Antibody variants against a GAF domain-containing protein

The target was a GAF domain-containing protein from Erysipelotrichaceae, whose residues appear without a prefix: MKTILNKQICAFLEESDKIAALSNVSACIQMSYKNINWVGFYFVKDDQLILGPFQGKPACTRIPFDKGVCGKCYRDKSVQRIDNVLAFSGHIACDCDSRSELCVPIIVNGKCVGEIDIDSPITSRFGQEEENEMLQAAYDIAQAYLQHHWI

The starting antibody Fv had heavy (H:) and light (L:) chains, each numbered sequentially: VH: EVQLVQSGAEVKKPGSSVKVSCKASGGNFRFDTISWVRQAPGQGLEWMGGILLIDGSANYAQKFQGRVTITADESTSTAYMELSSLRSEDTAVYYCARNLFLRDGDDENFGSWGQGTLVTVSS VL: NFMLTQPHSVSESPGKTVTISCTRSSGSIDITWVYWYQQRPGSAPTTVIYRDDERPSGVPDRFSGSIDSSSNSASLTISGLKTEDEADYYCQSLDKSTNENVFGGGTKLTVL

Predicted complex (target, then binder):
């Protein structure tokens, strides 16, 4: 069963413009999740991850596929739930106040086209419930990619 | 200012049903949830269920599952709560409350409560 | 579902400060927002705090909300206490696993 947040995200994904839709999705997640300091998207473009819509402090504009939690999310095409980013090998410190991170790939036709990325200033902020909710959000965004021809 | 105005008091017999309305004025109604909360005489607040207005999906407290139906009409900004198979212990004041998820540019949209509807169930 | 436990009653003199606690029985209070409602006798509840510590327009700044992660609790603090603050106060939070709203049992504030 979809959560309230997942249903609200689906409603914003009715918008056909990718930047407009995902800007509101990032705002919805920010308003729903307590104790996070960053939420946004990275898009696969020009052989790297490029910053998309987000809420929070300015972030890394470009992330190589071999760096950081987001790079590992891309390479493995799987969720990365990191309880302590300071212990993560290859961490990129875009915000020195971040302590835990959840990164979820957006998969369209077997390809990672982008990611949902969320940071928190406390360790172990993200559990299975948040992982499942963001996996569902990423699935719904992937359907919007197909419906609105964002590829 | 967002206001929630509820339908008037009702007196019902055991075994019947009651339907209470809650009309919102002001603000953006679409992205909010409307909750229904009751309060028996001398008791605390008890959440019954709520509805997400954008898709009309309702969620119910397990205690009331099967007896309560919550609906909404986005065109009139009105939510409804229907409670069936009434018993004397359902005598309470029934409140609606708006839980704003997305801001409408005004802080008054958060946490508005209706005035309450007394439902008395007596034989 | 988790429970939210409040003291049954608190009292304090006008001009003083009172704190009403709201303790969550399971799961972390840091995950979901806490809301506070005031209900004067014979009246509908009104929101005095949303999202842990934010005040709706028209609520005096002597009302404040806070979270104590170490005790897994939220608090409503009323400074400069006035006789008009005499009311019942309820905390509330969402249980994300069931999408059910959970209310505390309520606290009767008496202003002596």
């Amino acid at each position: 069963m979809k959560t309230i947040l997942n249903k609200q995200i689906c409603a914003f994904l009715e918008e056909s413009d990718k930047i407009a839709a995902l800007s509101n999705v990032s705002a919805c997640i920010q308003m729903s999740y307590k104790n996070i300091n960053w939420v946004g998207f990275y898009f696969v473009k020009d052989d790297q991850l490029i910053l998309g819509p987000f809420q929070g402090k300015p972030a890394c504009t470009r992330i190589p596929f071999d760096k950081g939690v987001c790079g590992k999310c891309y390479r493995d095409k799987s969720v990365q739930r990191i309880d302590n980013v300071l212990a993560f090998s290859g961490h990129i410190a875009c915000d020195c106040d971040s302590r835990s991170e959840l990164c979820v790939p957006i998969i369209v036709n077997g390809k990672c086209v982008g990611e949902i990325d969320i940071d928190s200033p406390i360790t172990s902020r993200f559990g299975q419930e948040e992982e499942n909710e963001m996996l569902q959000a990423a699935y719904d965004i992937a359907q919007a990619y197909l419906q609105h021809h964002w590829i | 200012e967002v206001q929630l105005v509820q339908s008037g008091a009702e007196v019902k017999k055991p075994g019947s049903s009651v339907k209470v309305s809650c009309k919102a004025s002001g603000g953006n109604f679409r992205f909010d949830t409307i909750s229904w909360v009751r309060q028996a005489p001398g008791q605390g607040l008890e959440w019954m269920g709520g509805i997400l207005l954008i898709d009309g999906s309702a969620n119910y407290a397990q205690k009331f599952q099967g007896r309560v139906t919550i609906t909404a009409d986005e065109s009139t900004s009105t939510a409804y709560m229907e409670l069936s198979s009434l018993r004397s212990e359902d005598t309470a004041v029934y409140y609606c409350a708006r839980n704003l998820f997305l801001r409408d540019g005004d802080d008054e949209n958060f946490g508005s409560w209706g005035q309450g509807t007394l439902v008395t169930v007596s034989s | 579902n988790f429970m939210l436990t409040q003291p049954h009653s608190v009292s304090e003199s006008p001009g003083k400060t009172v704190t009403i606690s709201c303790t969550r029985s399971s799961g972390s209070i840091d995950i979901t927002w806490v809301y506070w409602y005031q209900q004067r006798p014979g009246s509908a509840p009104t929101t005095v705090i949303y999202r842990d510590d934010e005040r709706p327009s028209g609520v005096p700044d002597r009302f404040s909300g806070s979270i104590d992660s170490s005790s897994n609790s939220a608090s409503l603090t009323i400074s400069g206490l006035k006789t008009e603050d005499e009311a019942d106060y309820y905390c509330q939070s969402l249980d994300k696993s069931t999408n059910e709203n959970v209310f505390g049992g309520g606290t009767k504030l008496t202003v002596l």

Every structure and outcome here was a computer prediction, and none was measured in a laboratory.

When we introduced H:Ser57Asp + L:Lys96Tyr into the starting design, our first reference, we saw looser predicted binding. H:Ser57 in CDR-H2 had hydrogen-bonded to target Lys7, and L:Lys96 in CDR-L3 had formed a salt bridge with Glu133. The aspartate only brushed Lys7 despite their opposite charges, and the tyrosine grazed Tyr33. Contacts with Met31 also disappeared, so several losses could have contributed.

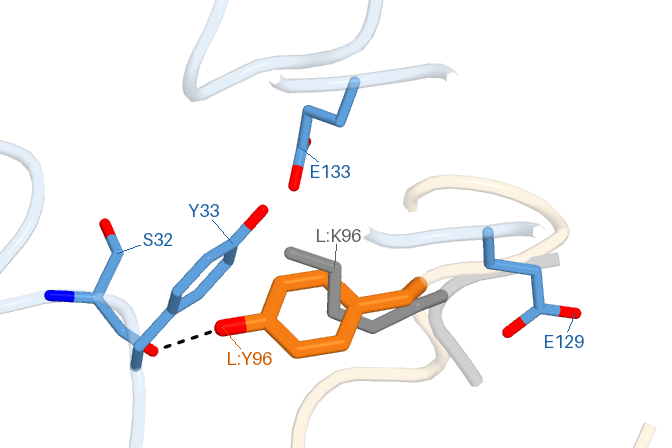
L:Lys96Tyr, with the old side chain gray, the new one orange, and target Ser32, Tyr33, Glu129 and Glu133 blue. Throughout, dashed lines are the polar contacts of just the one model drawn; the discussion ignores those that don't recur across predictions.

When H:Phe31Leu + L:Ser97Tyr was introduced, predicted binding was essentially unchanged. In CDR-H1, leucine preserved the backbone hydrogen bond to Gln8 and the packing against Phe12, suggesting that a smaller hydrophobic group could serve. L:Tyr97 settled against Glu129, while H:Leu102 lost its packing with Met31. The reference stayed.

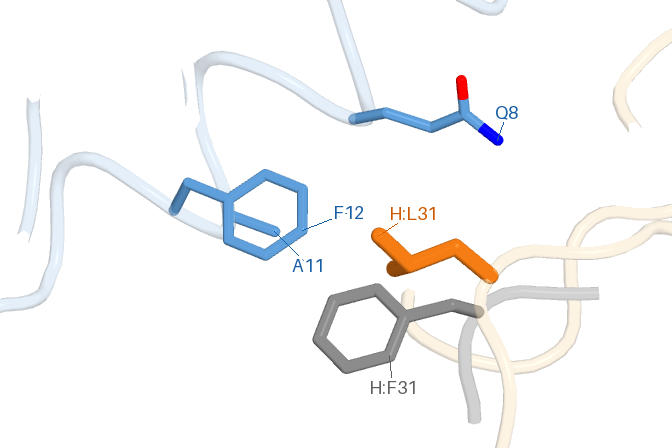
H:Phe31Leu beside target Gln8, Ala11 and Phe12.

Predicted binding with L:Ile31Val + L:Arg51Lys held. Valine in CDR-L1 rested against Arg125 as isoleucine had. Lysine in CDR-L2 kept the positive charge but lost arginine's hydrogen bond to the Met31 backbone, which therefore seemed dispensable. Neither mutation was kept.

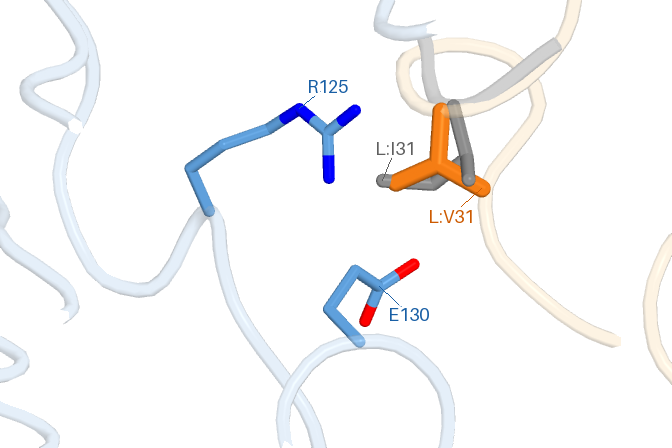
L:Ile31Val beside target Arg125 and Glu130.

In models of the complex, the L:Trp33Val + L:Lys96Tyr variant bound far less favorably than the reference. L:Trp33 in CDR-L1 had lain against Lys34 and hydrogen-bonded to the Met31 backbone, and the variant could not be placed reliably. Valine lacks both the broad ring and its hydrogen-bond donor, which plausibly compounded the removal of the L:Lys96 salt bridge.

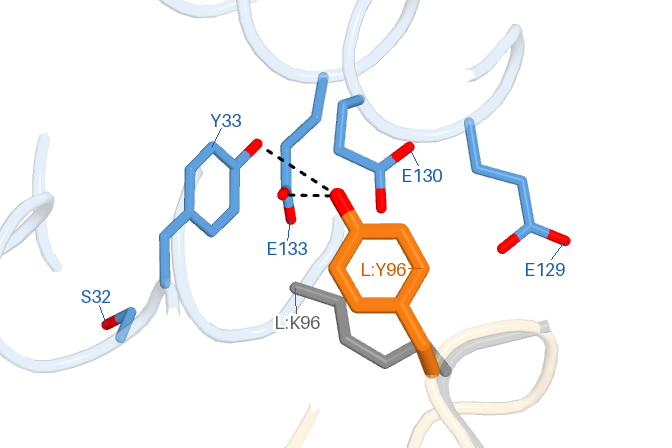
L:Lys96Tyr beside target Tyr33, Glu129, Glu130 and Glu133.

Taken as a pair, L:Thr32Glu + L:Arg51Phe appeared to favor binding in the prediction, and it became the reference. L:Glu32 kept threonine's backbone hydrogen bond to Lys34 but sat near the like charge of Glu130. L:Phe51 gave up the bond to Met31 and found no lasting partner. Although L:Lys96 gained packing against Glu133, these contacts did not readily explain the improvement.

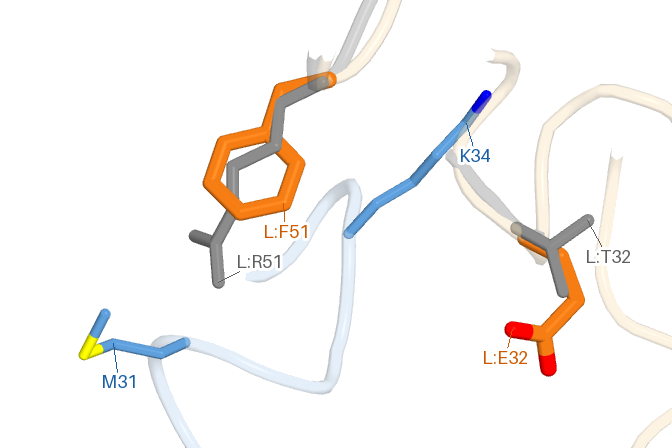
L:Thr32Glu + L:Arg51Phe beside target Met31 and Lys34.

When we introduced L:Asp52Tyr + L:Lys96Tyr into this new reference, we saw much looser predicted binding, with no dependable pose. L:Asp52 in CDR-L2 had formed a salt bridge with Lys34, and L:Lys96 another with Glu133. Neutral tyrosines could replace neither charge, which probably left the light chain poorly anchored.

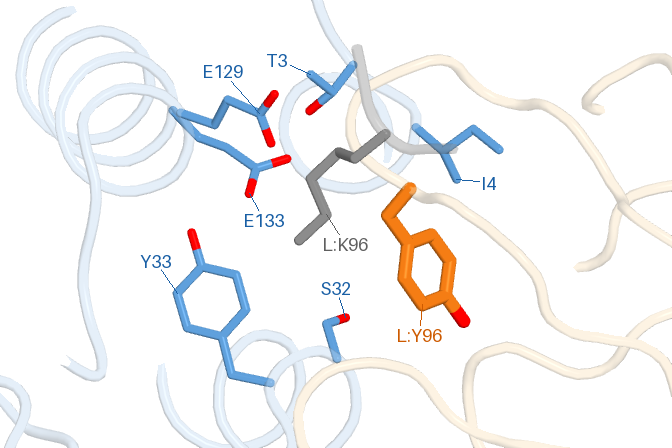
L:Lys96Tyr beside target Thr3, Ile4, Tyr33, Glu129 and Glu133.

When H:Arg103Met + L:Lys96Tyr was introduced, predicted binding was weakened. H:Arg103 in CDR-H3 had packed against Met31, which methionine scarcely reached. This time the tyrosine lay against Glu129 and Glu133 and hydrogen-bonded to the latter. Those contacts apparently could not make up for the lost salt bridge and arginine packing.

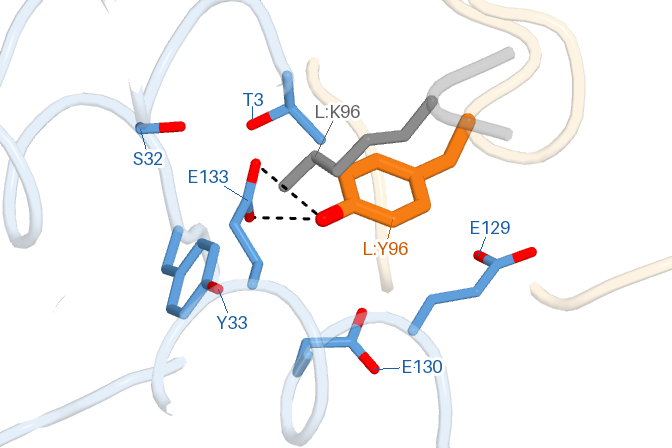
L:Lys96Tyr beside target Thr3, Tyr33, Glu129, Glu130 and Glu133.

Predicted binding with H:Leu52Lys + H:Asp104Ser worsened sharply, and no reliable pose emerged. H:Leu52 in CDR-H2 had rested on the helical residues Lys7 and Gln8, whereas H:Asp104 in CDR-H3 had only skimmed Met31. Putting a positive charge beside Lys7 seemed the likelier cause, though the trial did not separate the mutations.

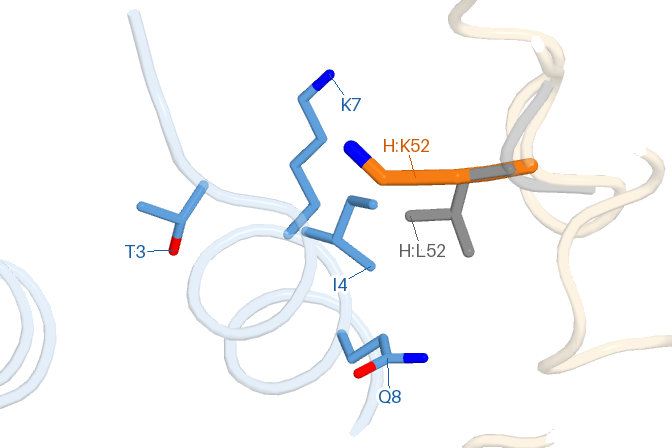
H:Leu52Lys, laid onto the earlier design's pose, beside target Thr3, Ile4, Lys7 and Gln8.

In the modelled complex, the H:Phe101Trp + L:Ile31Glu variant bound less favorably than the reference. In CDR-H3, phenylalanine had packed against Ile4, while the larger tryptophan lay among Gln8, Phe12, Cys28 and Met31. Glutamate, however, lost isoleucine's packing with Arg125 and formed no salt bridge in exchange. H:Arg103 and L:Asp52 also lost packing, so any benefit from the bigger ring may have been outweighed.

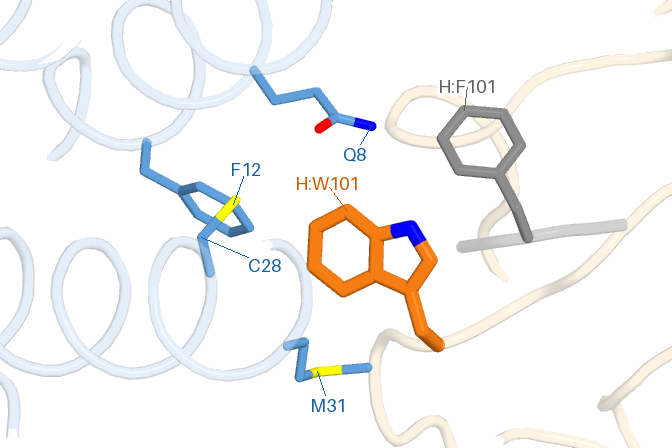
H:Phe101Trp, with the old binder laid onto the new pose, beside target Gln8, Phe12, Cys28 and Met31.

Taken together, H:Leu102Tyr + L:Asp30Glu appeared to disfavor binding in the prediction. The CDR-H3 leucine had only grazed Gln8, whereas tyrosine packed against Phe12. In CDR-L1, glutamate kept the backbone hydrogen bond to Asn35 and added another. These local gains left the decline unexplained, although H:Arg103 again lost its packing with Met31.

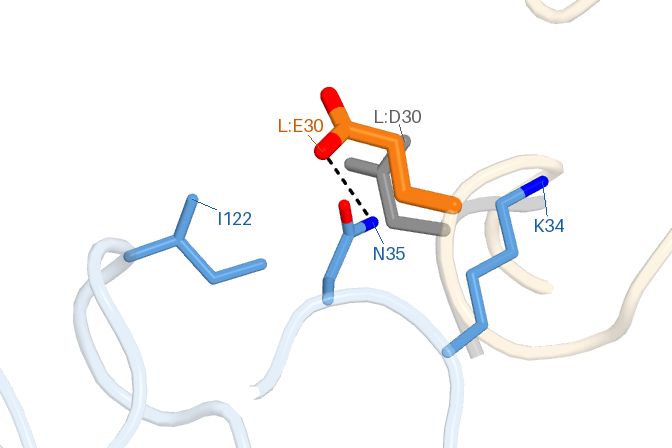
L:Asp30Glu beside target Lys34, Asn35 and Ile122.

When we introduced H:Leu102Thr + L:Asp52Gln, we saw far looser predicted binding. Threonine, like leucine before it, made only glancing contact. Glutamine still packed against Lys34, but offered a neutral hydrogen bond in place of the salt bridge. Both trials replacing L:Asp52 had fared very badly, suggesting that Lys34 needed a negative partner.

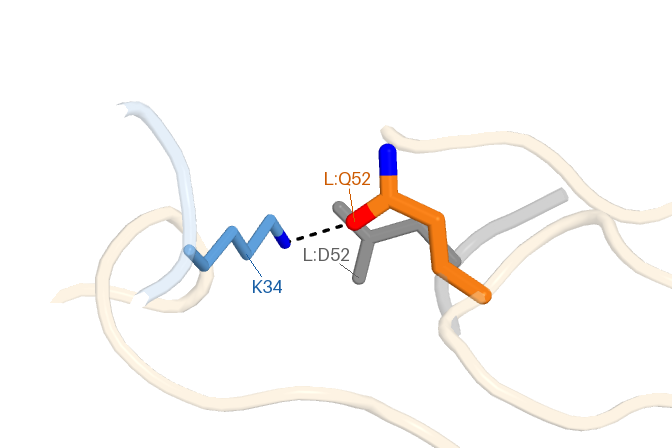
L:Asp52Gln beside target Lys34.

When H:Arg103Ile + H:Asp104Arg was introduced, computed binding was weakened. Isoleucine hardly reached Met31, where arginine had packed, and the new arginine next door made no consistent contact. Moving the positive charge along CDR-H3 while removing an acid thus seemed a poor exchange, even though H:Phe101 gained packing with Phe12 and Cys28.

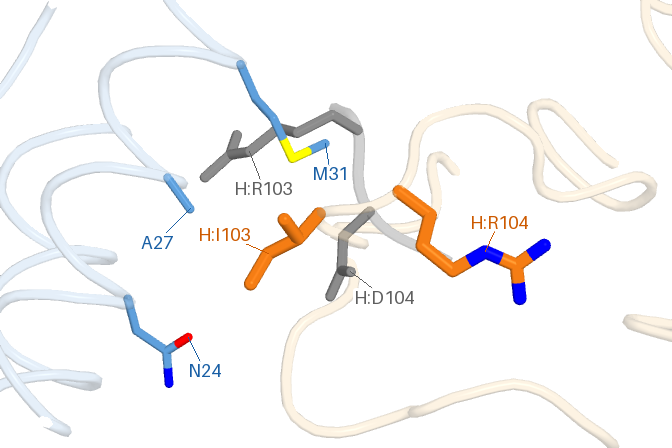
H:Arg103Ile + H:Asp104Arg, with the old binder laid onto the new pose, beside target Asn24, Ala27 and Met31.

Predicted binding with H:Arg103Ser + L:Asn99Ile worsened. The short serine lost contact with Met31. L:Asn99 in CDR-L3 had hydrogen-bonded to the Lys2 backbone and packed against Thr3 and Ile4, but isoleucine, whose side chain cannot hydrogen-bond, merely brushed Ile4. A new salt bridge between H:Asp55 and Lys7 apparently did not compensate.

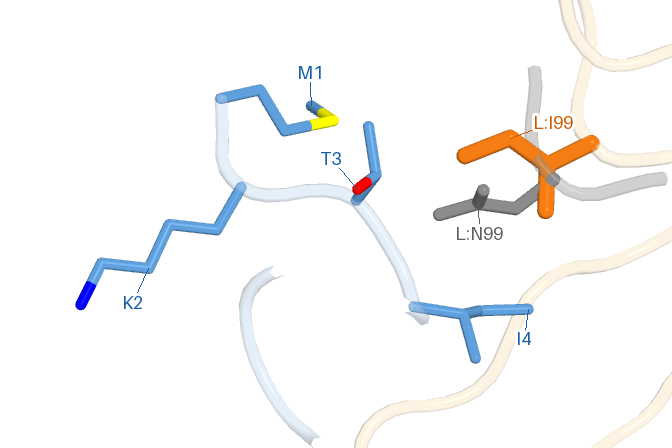
L:Asn99Ile beside target Met1, Lys2, Thr3 and Ile4.

In models of the complex, the H:Phe31Leu + L:Ile31Gln variant bound less favorably than the reference. Leucine still met Phe12, though the backbone bond to Gln8 was gone. Glutamine left Arg125 and only skimmed Lys34 and Glu129. Since H:Phe31Leu had been tolerated in an earlier pairing, suspicion fell on replacing L:Ile31 with a polar residue.

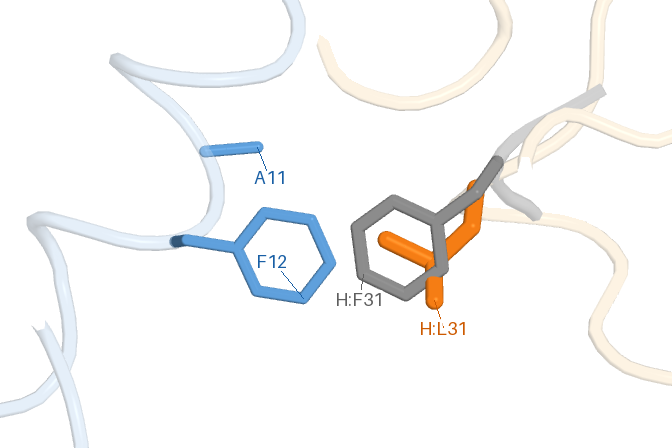
H:Phe31Leu beside target Ala11 and Phe12.

Taken as a pair, L:Asp30Leu + L:Asn99Glu appeared to favor binding in the prediction, and both were carried into the reference. Leucine retained the backbone hydrogen bond to Asn35 and added hydrophobic packing against Ile122 in a target loop. Glutamate stayed against Thr3 and Ile4, bonding to the backbone of Ile4 instead of Lys2. Either mutation could have supplied the gain.

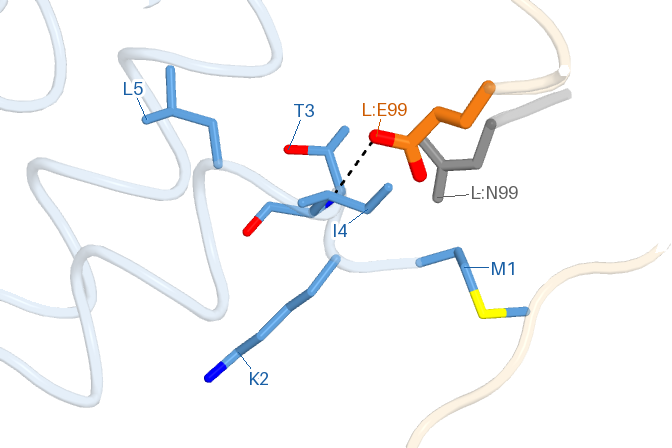
L:Asn99Glu beside target Met1, Lys2, Thr3, Ile4 and Leu5.

When we introduced H:Ile54Val + H:Phe110Tyr, we saw steady predicted binding. In CDR-H2, the shorter valine kept isoleucine's packing with Ala11 but not with Gln8. In CDR-H3, tyrosine just reached Met31, where phenylalanine had made no lasting contact. These small changes left the reference in place.

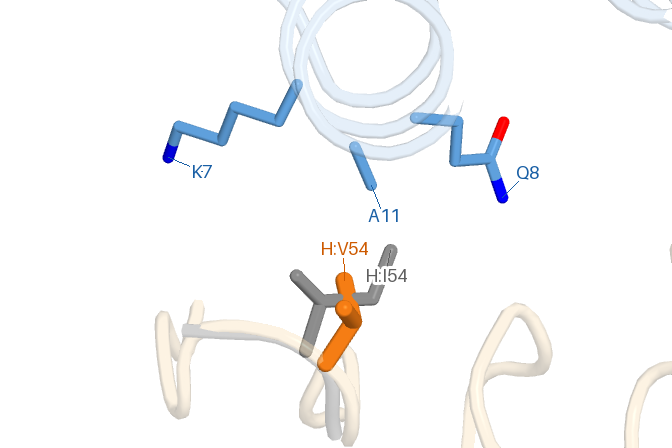
H:Ile54Val beside target Lys7, Gln8 and Ala11.

When H:Asp32Ser + H:Ile54Val was introduced, predicted binding was improved, and the pair was kept. Valine again retained only the Ala11 packing. Neither H:Asp32 nor its replacement in CDR-H1 steadily touched the target, and neighboring H:Phe31 lost its bond to Gln8 and its packing with Ala11, so the contacts did not explain the gain. The preceding trial hinted at an indirect effect of the serine, but did not isolate it.

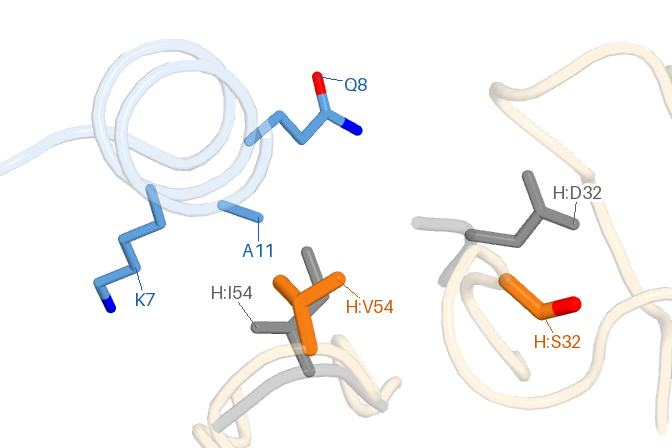
H:Asp32Ser + H:Ile54Val with target Lys7, Gln8 and Ala11.

That variant was the best overall, with a confidently modelled interface and far better predicted binding than the start. It carried H:Asp32Ser + H:Ile54Val + L:Asp30Leu + L:Thr32Glu + L:Arg51Phe + L:Asn99Glu.

Its sequence was: VH: EVQLVQSGAEVKKPGSSVKVSCKASGGNFRFSTISWVRQAPGQGLEWMGGILLVDGSANYAQKFQGRVTITADESTSTAYMELSSLRSEDTAVYYCARNLFLRDGDDENFGSWGQGTLVTVSS VL: NFMLTQPHSVSESPGKTVTISCTRSSGSILIEWVYWYQQRPGSAPTTVIYFDDERPSGVPDRFSGSIDSSSNSASLTISGLKTEDEADYYCQSLDKSTEENVFGGGTKLTVL

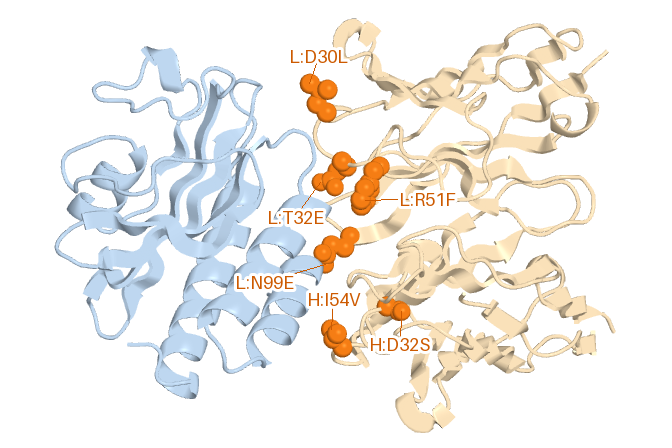
The final complex, with the target pale blue, the binder pale orange, and side chains that differ from the start as orange spheres.

So what did this target want from a binder? The predictions most strongly favored a grip on target Lys34, with the negative charge of L:Asp52 pairing with it and the ring of L:Trp33 lying against it while bonding to the backbone at Met31 and Ser32. Backbone hydrogen bonds from CDR-L1 held Lys34 and Asn35, and aliphatic side chains, L:Leu30 and L:Ile31, met Ile122 and Arg125. In the final model, L:Phe51 also packed against Met31. CDR-L3 did best with positive L:Lys96 facing Glu133 and a hydrogen-bonding side chain such as L:Glu99 at the target's N-terminus.

On the heavy chain, the predictions favored hydrophobic cover for the helix from Lys7 to Phe12, supplied by H:Phe31, H:Leu52, H:Val54, H:Phe101 and H:Leu102. Polar contacts flanked it, from H:Arg30 to Glu14 and from H:Ser57 to Lys7. Keeping H:Arg103 was also favored, although its packing did not persist in the final model.

Because mutations came in pairs, each single-position lesson remained an inference. The predictions tolerated modest trimming of hydrophobic side chains, but favored avoiding the loss of either light-chain salt bridge or of the L:Trp33 ring, and avoiding charged or polar replacements for H:Leu52 and L:Ile31.